# Mutational analysis of a nanobody against a DUF721 protein

The target was a DUF721 domain-containing protein from a Patescibacteria bacterium, or possibly one domain of it: MFEPISRIISKRADRFSFKREILAVEVCQIWPKIIARLFNKETVDYTKALSFRDGVLIVRVQSPALMQEFQIENENIIASLNREARKNIIQKIIYKM

The starting binder was a nanobody (VHH): QVQLQESGGGLVQAGDSLRLSCTTSGSIDRINSLGWFRQAPGEEREFGASIFSSGSTYYADSVKGRFTISRDNAKNTVYLQMNSLKAEDTAVYYCAASERLRATSLSEYGYWGQGTQVTVSS

Co-folded model of the target and the binder:
């Protein structure tokens, strides 16, 4: 009977480095879910989560009007992201054009 | 998983005031918009007012200036204060909730109460 590869990797991974990489992937995957929920699916198409490190999520936004809306709702967006992640790990979002 | 319960409806005279209440329960952490809609006999359900998690509000033109939406987060309750009531305000009033940040239309609301009847006589 084979042990799952995911289980073997977990047992042997550097715990801090591996967790950081997994967290960044999870956070960037959460972004489109939350934007679709808070705004709509069309809005997702104008955004892209680029990276997450040290509590900072970087997002590209292809609309000046959306940039303004996201700044107004920034605290609510952060709260929704953290609720979905079930951790208080996102501290700041940097929006880029 | 979100439950909404309206109360405070009834029969009033034109010119009177009435306050509706809606208690919310269940998985309310995701709710960002709360609203009141109404449906007169033979008509479509129409938007009345919304209050958002930001604290801002939005009103349909037909009720602006006469109705006020507010909430008490400690009691998980949203209110609709209706002043200077008219016969055309007669309807079933529905409380509604949405995960959207600024929901102001029927299609944006996914959670509904059972409704409470308001009847305004001349």
């Amino acid at each position: 009977m084979f042990e799952p590869i995911s289980r073997i990797i977990s047992k042997r991974a550097d715990r801090f480095s591996f967790k950081r990489e997994i967290l960044a992937v999870e956070v960037c995957q959460i972004w489109p879910k939350i934007i679709a929920r808070l705004f709509n699916k069309e809005t997702v198409d104008y955004t892209k989560a680029l990276s997450f490190r040290d509590g900072v999520l970087i997002v590209r936004v292809q609309s000046p009007a959306l940039m303004q809306e996201f700044q107004i709702e920034n605290e609510n967006i952060i709260a929704s992201l953290n609720r979905e992640a079930r951790k208080n790990i996102i501290q700041k979002i940097i929006y880029k054009m | 998983q979100v439950q909404l319960q309206e109360s405070g409806g009834g029969l009033v005279q034109a010119g009177d005031s009435l306050r509706l209440s809606c208690t919310t329960s269940g998985s309310i952490d995701r709710i960002n918009s709360l609203g009141w809609f109404r449906q007169a006999p033979g008509e479509e359900r129409e938007f009345g007012a919304s209050i958002f998690s930001s604290g801002s509000t939005y009103y349909a033109d037909s009720v602006k200036g006469r109705f006020t939406i507010s909430r008490d987060n400690a009691k998980n309750t949203v209110y609709l204060q209706m002043n200077s009531l008219k016969a055309e305000d007669t309807a079933v009033y529905y409380c509604a909730a949405s995960e959207r940040l600024r929901a102001t239309s029927l299609s944006e609301y996914g959670y509904w109460g059972q409704g409470t009847q308001v009847t305004v006589s001349s």

The site lay on target helices and comprised Arg37, Leu38, Phe39, Glu69, Ile72, Glu73, Asn76, Ile77 and Arg83. Numbering ran sequentially along each chain, without an antibody scheme. All structures and binding effects described here were predicted by computation, not measured.

In the starting binder's CDR3 loop, Glu99 formed a salt bridge with target Arg37, and Arg100 hydrogen-bonded to the backbone of target Phe39. Binder Leu101 packed against target Leu38, Phe39, Glu73 and Asn76, sharing a backbone hydrogen bond with Leu38. Each candidate was made by mutating the best binder so far, termed the template, and was compared with it.

## The CDR2 edge and the CDR3 contact with target Leu38

Carrying p.Ser56Arg, the modelled complex appeared about as stable as the template. Serine at this CDR2 position had no steady target contact, and arginine only grazed target Ile72, whose hydrocarbon side chain offered no partner for a charge. The template was retained.

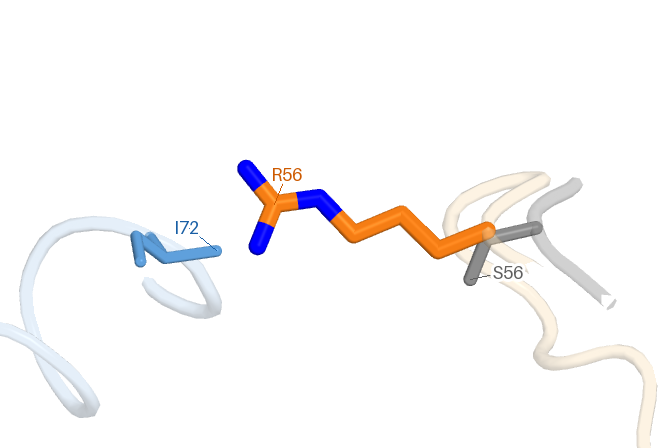
Binder p.Ser56Arg near target Ile72, with the old side chain in gray, the new one in orange and the target in blue. Only one of the repeated predictions is pictured each time, with dashes for its possible hydrogen bonds; the text follows the consensus of the predictions, so the two can differ.

With p.Arg30Lys and p.Leu101Phe, the predicted complex seemed more tightly bound, and this candidate became the template. In CDR1, Arg30 had formed a salt bridge with target Glu84 but lain against the like-charged target Arg37; lysine merely brushed target Arg83. Phe101 kept the leucine's contacts and also reached target Ile77. Binder Ser53 gained a hydrogen bond to target Glu73, while binder Arg100 stopped packing against target Phe39. Reduced repulsion and fuller hydrophobic packing were both plausible causes, but could not be separated.

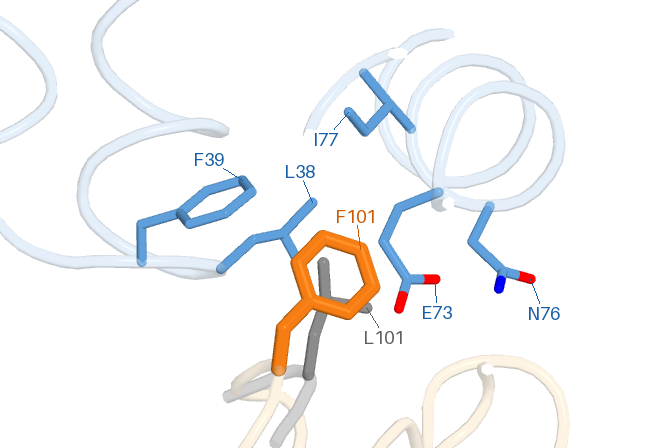
Binder p.Leu101Phe among target Leu38, Phe39, Glu73, Asn76 and Ile77.

Against this new template, p.Ser56Arg was predicted to bind worse and was discarded. Arginine again replaced a serine without steady contacts and just reached target Ile72. Binder Ser53 gained a hydrogen bond to target Asn76, but binder Asp29 lost its salt bridge with target Arg83, so the cost may have been indirect.

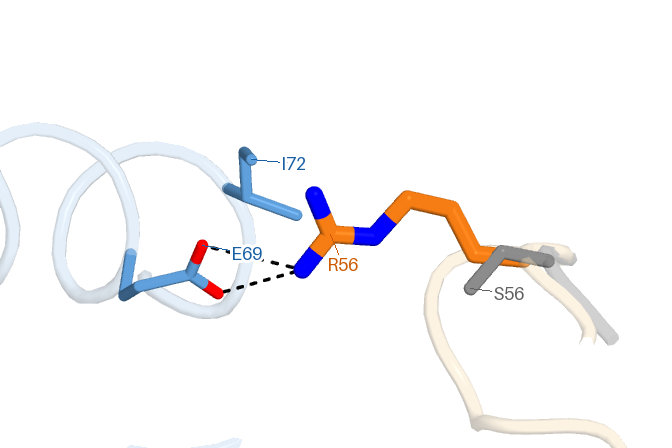
Binder p.Ser56Arg with target Glu69 and Ile72.

## Loop contacts across the helical face

Together, p.Asn32Ser and p.Ser54Gly were expected to weaken binding greatly. In the template, Asn32 of CDR1 had lightly touched target Leu38 and Asn76, and Ser54 of CDR2 had skimmed target Ile72 and Glu73. The candidate could not be placed reliably on the target and was dropped. Glycine may have loosened CDR2, although neither mutation was tested alone.

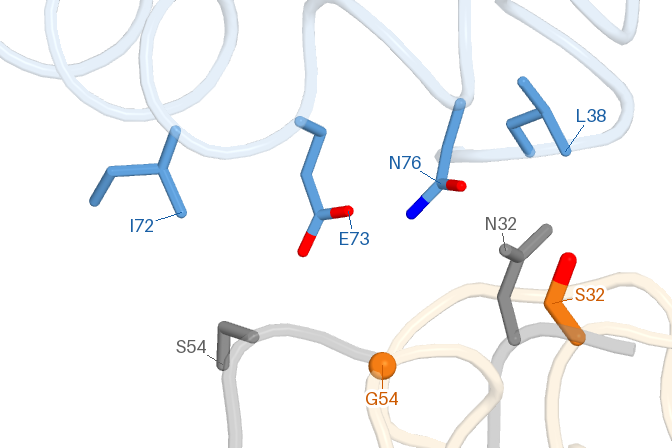
Binder p.Asn32Ser and p.Ser54Gly with target Leu38, Ile72, Glu73 and Asn76.

For p.Arg100Asn, the direction of predicted binding was downward. Asparagine preserved the hydrogen bond to the backbone of target Phe39 but lost arginine's packing against target Leu38, perhaps because it was shorter. The links from binder Asp29 to target Arg83 and from binder Ser53 to target Glu73 also disappeared. The template kept its arginine.

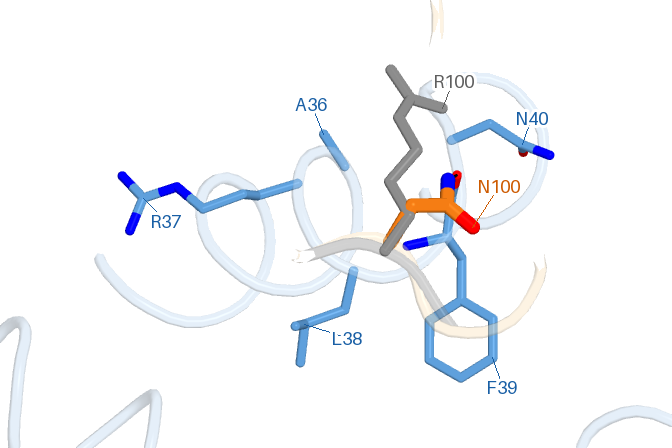
Binder p.Arg100Asn beside target Ala36, Arg37, Leu38, Phe39 and Asn40.

Carrying p.Asp29Ala and p.Phe101Trp, the computed complex appeared far less stable than the template, and neither mutation was kept. Alanine removed the carboxylate that had paired with target Arg83, and tryptophan may have been too bulky for phenylalanine's place among target Leu38, Phe39 and Ile77. No dependable arrangement emerged to test either explanation.

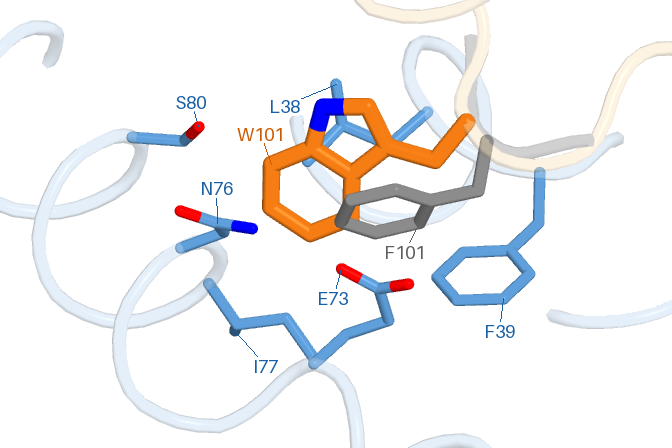
Binder p.Phe101Trp with target Leu38, Phe39, Glu73, Asn76, Ile77 and Ser80.

With p.Ser53Gln and p.Glu99Phe, the modelled complex seemed much more loosely bound. Binder Ser53 had hydrogen-bonded to target Glu73, and binder Glu99 had rested against target Arg37. Lengthening the first side chain and removing the second's complementary charge could each have been harmful, but the new contacts were uncertain. The candidate was set aside.

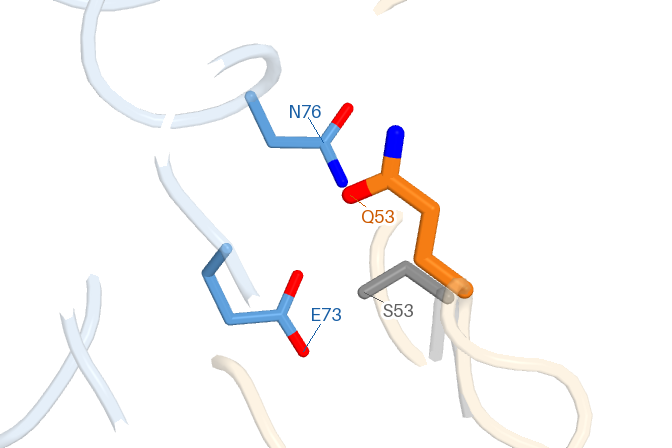
Binder p.Ser53Gln, laid onto the template's pose, with target Glu73 and Asn76.

Relative to the template, the combination of p.Lys30Gly, p.Leu34Pro, p.Arg100Lys and p.Phe101Ile was predicted to bind about equally well and was not adopted. In CDR1, position 30 still grazed target Arg83, and position 34 still had no steady contact. Binder Lys100 shifted the packing from target Leu38 to Arg37 and bonded to the backbones of target Ala36 and Arg37 as well as Phe39. The smaller Ile101 kept the backbone bond but lost target Asn76 and Ile77. Meanwhile, binder Asn32 and Ser53 gained hydrogen bonds to target Asn76, and binder Asp29 packed against target Arg83. These gains may have offset the reduced packing at position 101.

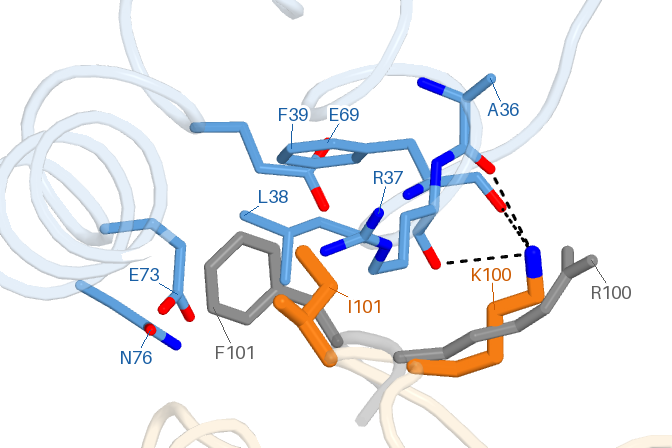
Binder p.Phe101Ile and p.Arg100Lys with target Ala36 to Phe39, Glu69, Glu73 and Asn76.

The pair p.Ser53Gly and p.Arg102Met was expected to weaken binding severely and was rejected. Glycine lacked the hydroxyl of Ser53, which had bonded to target Glu73. Neutral methionine could not reproduce the salt bridge between Arg102, in CDR3, and target Glu69. The candidate's position was unresolved, but the result suggested that these target acids needed polar partners.

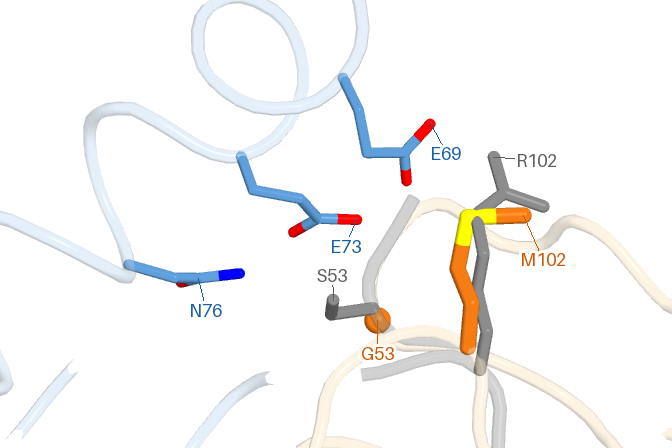
Binder p.Arg102Met and p.Ser53Gly with target Glu69, Glu73 and Asn76.

## CDR2 opposite target Ile72 and Glu73

Under p.Ser54Pro, predicted binding moved sharply downward, and the template stood. Serine's faint contacts with target Ile72 and Glu73 hardly explained so large a loss, and no trustworthy placement was found for the candidate. Proline, which restricts the backbone and lacks an amide hydrogen, may have distorted the loop.

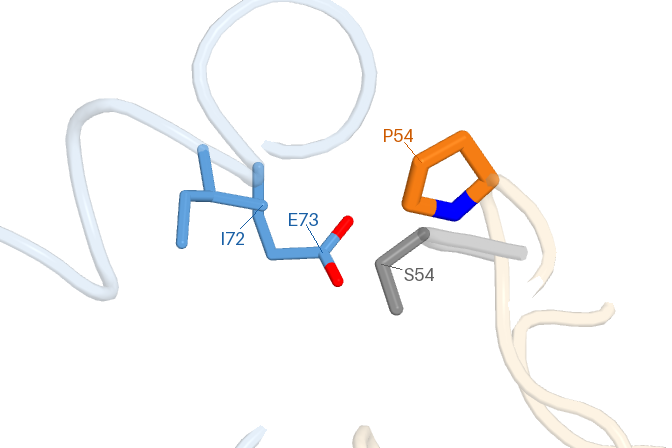
Binder p.Ser54Pro, laid onto the template's pose, with target Ile72 and Glu73.

Carrying p.Ser54His, the modelled complex appeared more stable than the template and replaced it. Where serine had only skimmed the surface, histidine hydrogen-bonded to target Glu73 and the backbone of target Ile72. Its polar ring probably spanned a gap that serine could not. Binder Lys30 also packed against target Arg83, while the salt bridge from binder Asp29 to that residue was lost and evidently dispensable here.

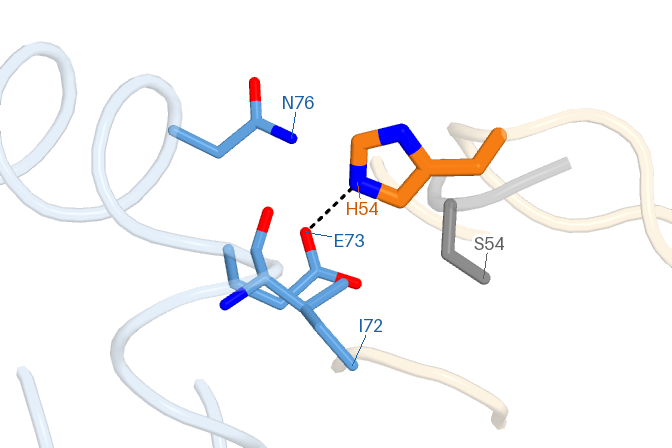
Binder p.Ser54His with target Ile72, Glu73 and Asn76.

## The periphery and the target backbone at Phe39

With p.Leu34Val, the predicted complex seemed about as tightly bound as before. Neither hydrophobic side chain at this CDR1 position made steady contact with the target, consistent with the neutral outcome. The template was unchanged.

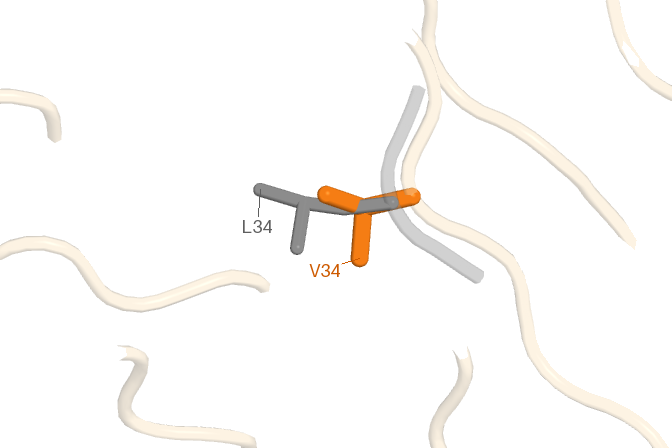
Binder p.Leu34Val, with no target residue close enough to be drawn.

Compared with the template, a candidate combining p.Leu34Val, p.Ser53Asn, p.Ser56Arg and p.Arg100Asn was predicted to bind better, and all four mutations were carried forward. Binder positions 34 and 56 had no steady contact before or after. Asn53 preserved serine's hydrogen bond to target Glu73, and Asn100 preserved both the packing against target Leu38 and the bond to the backbone of target Phe39. The contacts therefore did not explain the gain. Three of these mutations had been neutral or harmful alone, suggesting that their effects depended on the surrounding sequence or that Asn53 outweighed them.

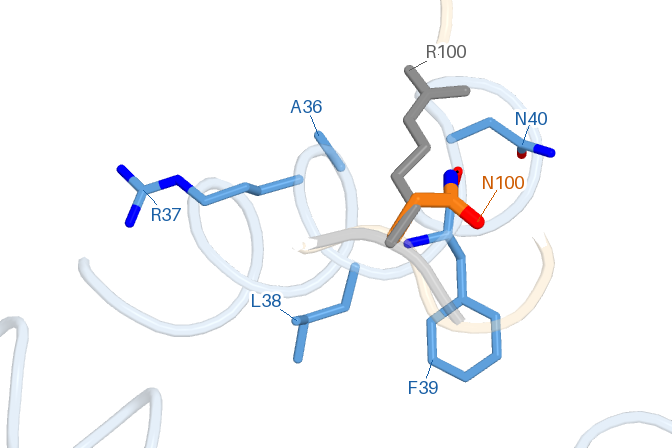
Binder p.Arg100Asn alongside target Ala36 to Asn40.

## CDR3 between target Arg37 and Glu69

The set p.Asp29Asn, p.Asn100Lys, p.Phe101Trp and p.Arg102Tyr was expected to weaken binding greatly and was discarded. The nanobody sat differently on the target. Its residue 29 lost a light contact with target Arg83, and its residue 100 left target Leu38 and Phe39 to graze Tyr46. Trp101 abandoned phenylalanine's site, packing against target Glu42 and making a backbone hydrogen bond to target Tyr46. Tyr102 exchanged the salt bridge with target Glu69 for packing against target Thr43, Ala65 and Leu66 and a backbone bond to Ser63. Both candidates containing Trp101 had thus fared badly, although neither isolated it.

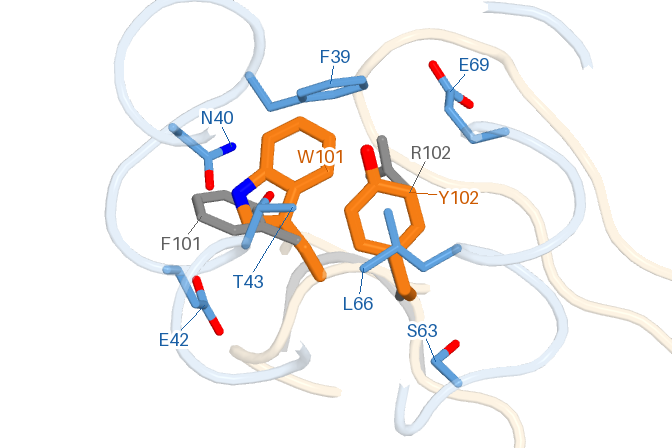
Binder p.Phe101Trp and p.Arg102Tyr, with the old binder laid onto the new pose, near target Phe39, Asn40, Glu42, Thr43, Ser63, Leu66 and Glu69.

For p.Lys30Arg with p.Asn100Ile, predicted binding fell steeply, and the template was kept. Arg30 packed against target Arg83 as lysine had, but brought its positive charge close to that residue and target Arg37. Ile100 still lay against target Leu38, but the hydrogen bond to the Phe39 backbone was gone, as expected of a nonpolar side chain. Binder Glu99 also lost its salt bridge with target Arg37. New packing of binder Asn53 against target Glu73 apparently did not compensate.

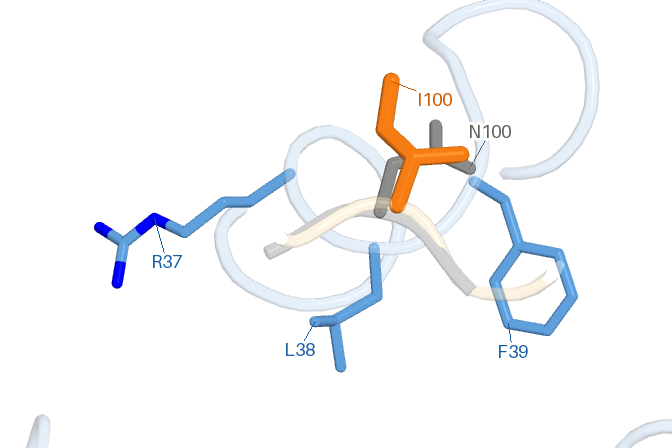
Binder p.Asn100Ile with target Arg37, Leu38 and Phe39.

Carrying p.Glu99Arg and p.Asn100Arg, the computed complex appeared far less stable than the template and was not pursued. Binder residue 99 still lay against target Arg37, but a salt bridge had become a pairing of like charges. Arg100 kept the contact with target Leu38 without bonding to the Phe39 backbone, and binder Asn53 gained packing against target Glu73. Because earlier templates had tolerated Arg100, the charge reversal was the likelier cause.

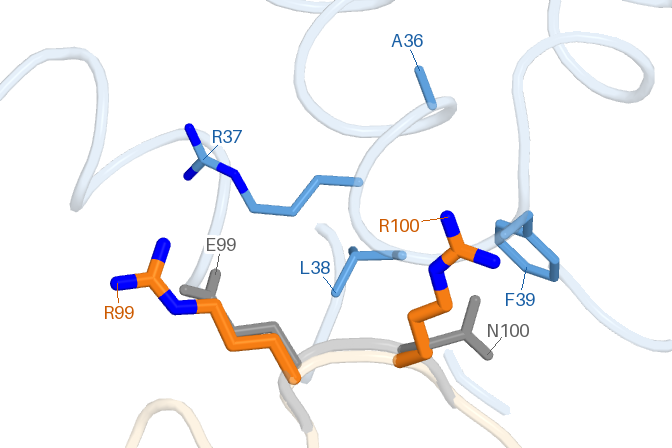
Binder p.Asn100Arg and p.Glu99Arg with target Ala36, Arg37, Leu38 and Phe39.

With p.Asn32Glu, p.Asn53Ile, p.Glu99Tyr and p.Asn100Pro, the modelled complex seemed far more loosely bound, and the candidate was rejected. Its geometry could not be established. Glu32 introduced a charge where asparagine had brushed target Leu38 and Asn76. The other mutations replaced, respectively, the binder's polar partners for target Glu73, Arg37 and the Phe39 backbone, and any of these changes may have contributed.

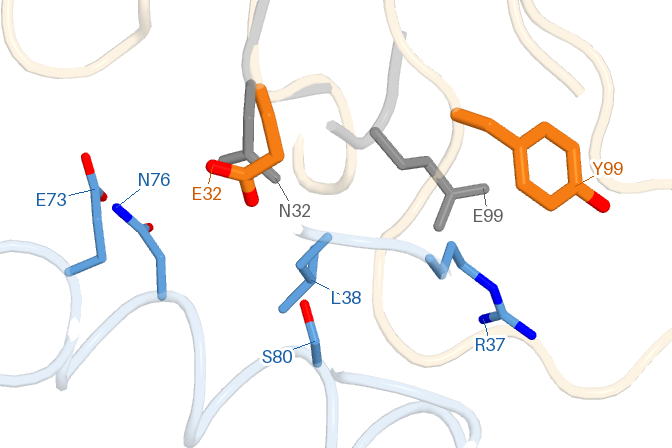
Binder p.Glu99Tyr and p.Asn32Glu, laid onto the template's pose, with target Arg37, Leu38, Glu73, Asn76 and Ser80.

## The interface as a whole

The best design carried p.Arg30Lys, p.Leu34Val, p.Ser53Asn, p.Ser54His, p.Ser56Arg, p.Arg100Asn and p.Leu101Phe. It was predicted to bind far better than the starting nanobody, and its interface was modelled with confidence.

Its sequence was: QVQLQESGGGLVQAGDSLRLSCTTSGSIDKINSVGWFRQAPGEEREFGASIFNHGRTYYADSVKGRFTISRDNAKNTVYLQMNSLKAEDTAVYYCAASENFRATSLSEYGYWGQGTQVTVSS

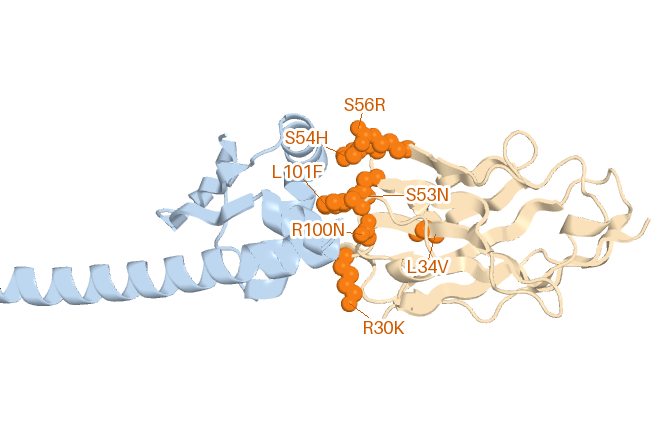
The whole final complex, with the target in pale blue, the binder in pale orange and the side chains that differ from the start as orange spheres.

The predictions favored a hydrophobic residue at binder position 101, bonded through its backbone to target Leu38. Phenylalanine covered target Leu38, Phe39, Glu73, Asn76 and Ile77, although isoleucine was tolerated alongside other mutations. Complementary charges flanked it, with binder Glu99 opposite target Arg37 and binder Arg102 opposite target Glu69. At binder position 100, the favored designs offered a hydrogen-bond donor to the backbone of target Phe39, and the choice of donor depended on context.

In CDR2, the predictions favored serine or asparagine at position 53, facing target Glu73, and histidine at position 54, reaching the backbone of target Ile72. That histidine was the only mutation to improve predicted binding alone. In CDR1, Lys30 packed against target Arg83, whereas arginine there approached target Arg37 with a like charge. The predictions disfavored proline at binder position 54 and, on the less direct evidence of combined mutations, tryptophan at 101, nonpolar residues at 53 or 100, and loss or reversal of the charges at 99 and 102.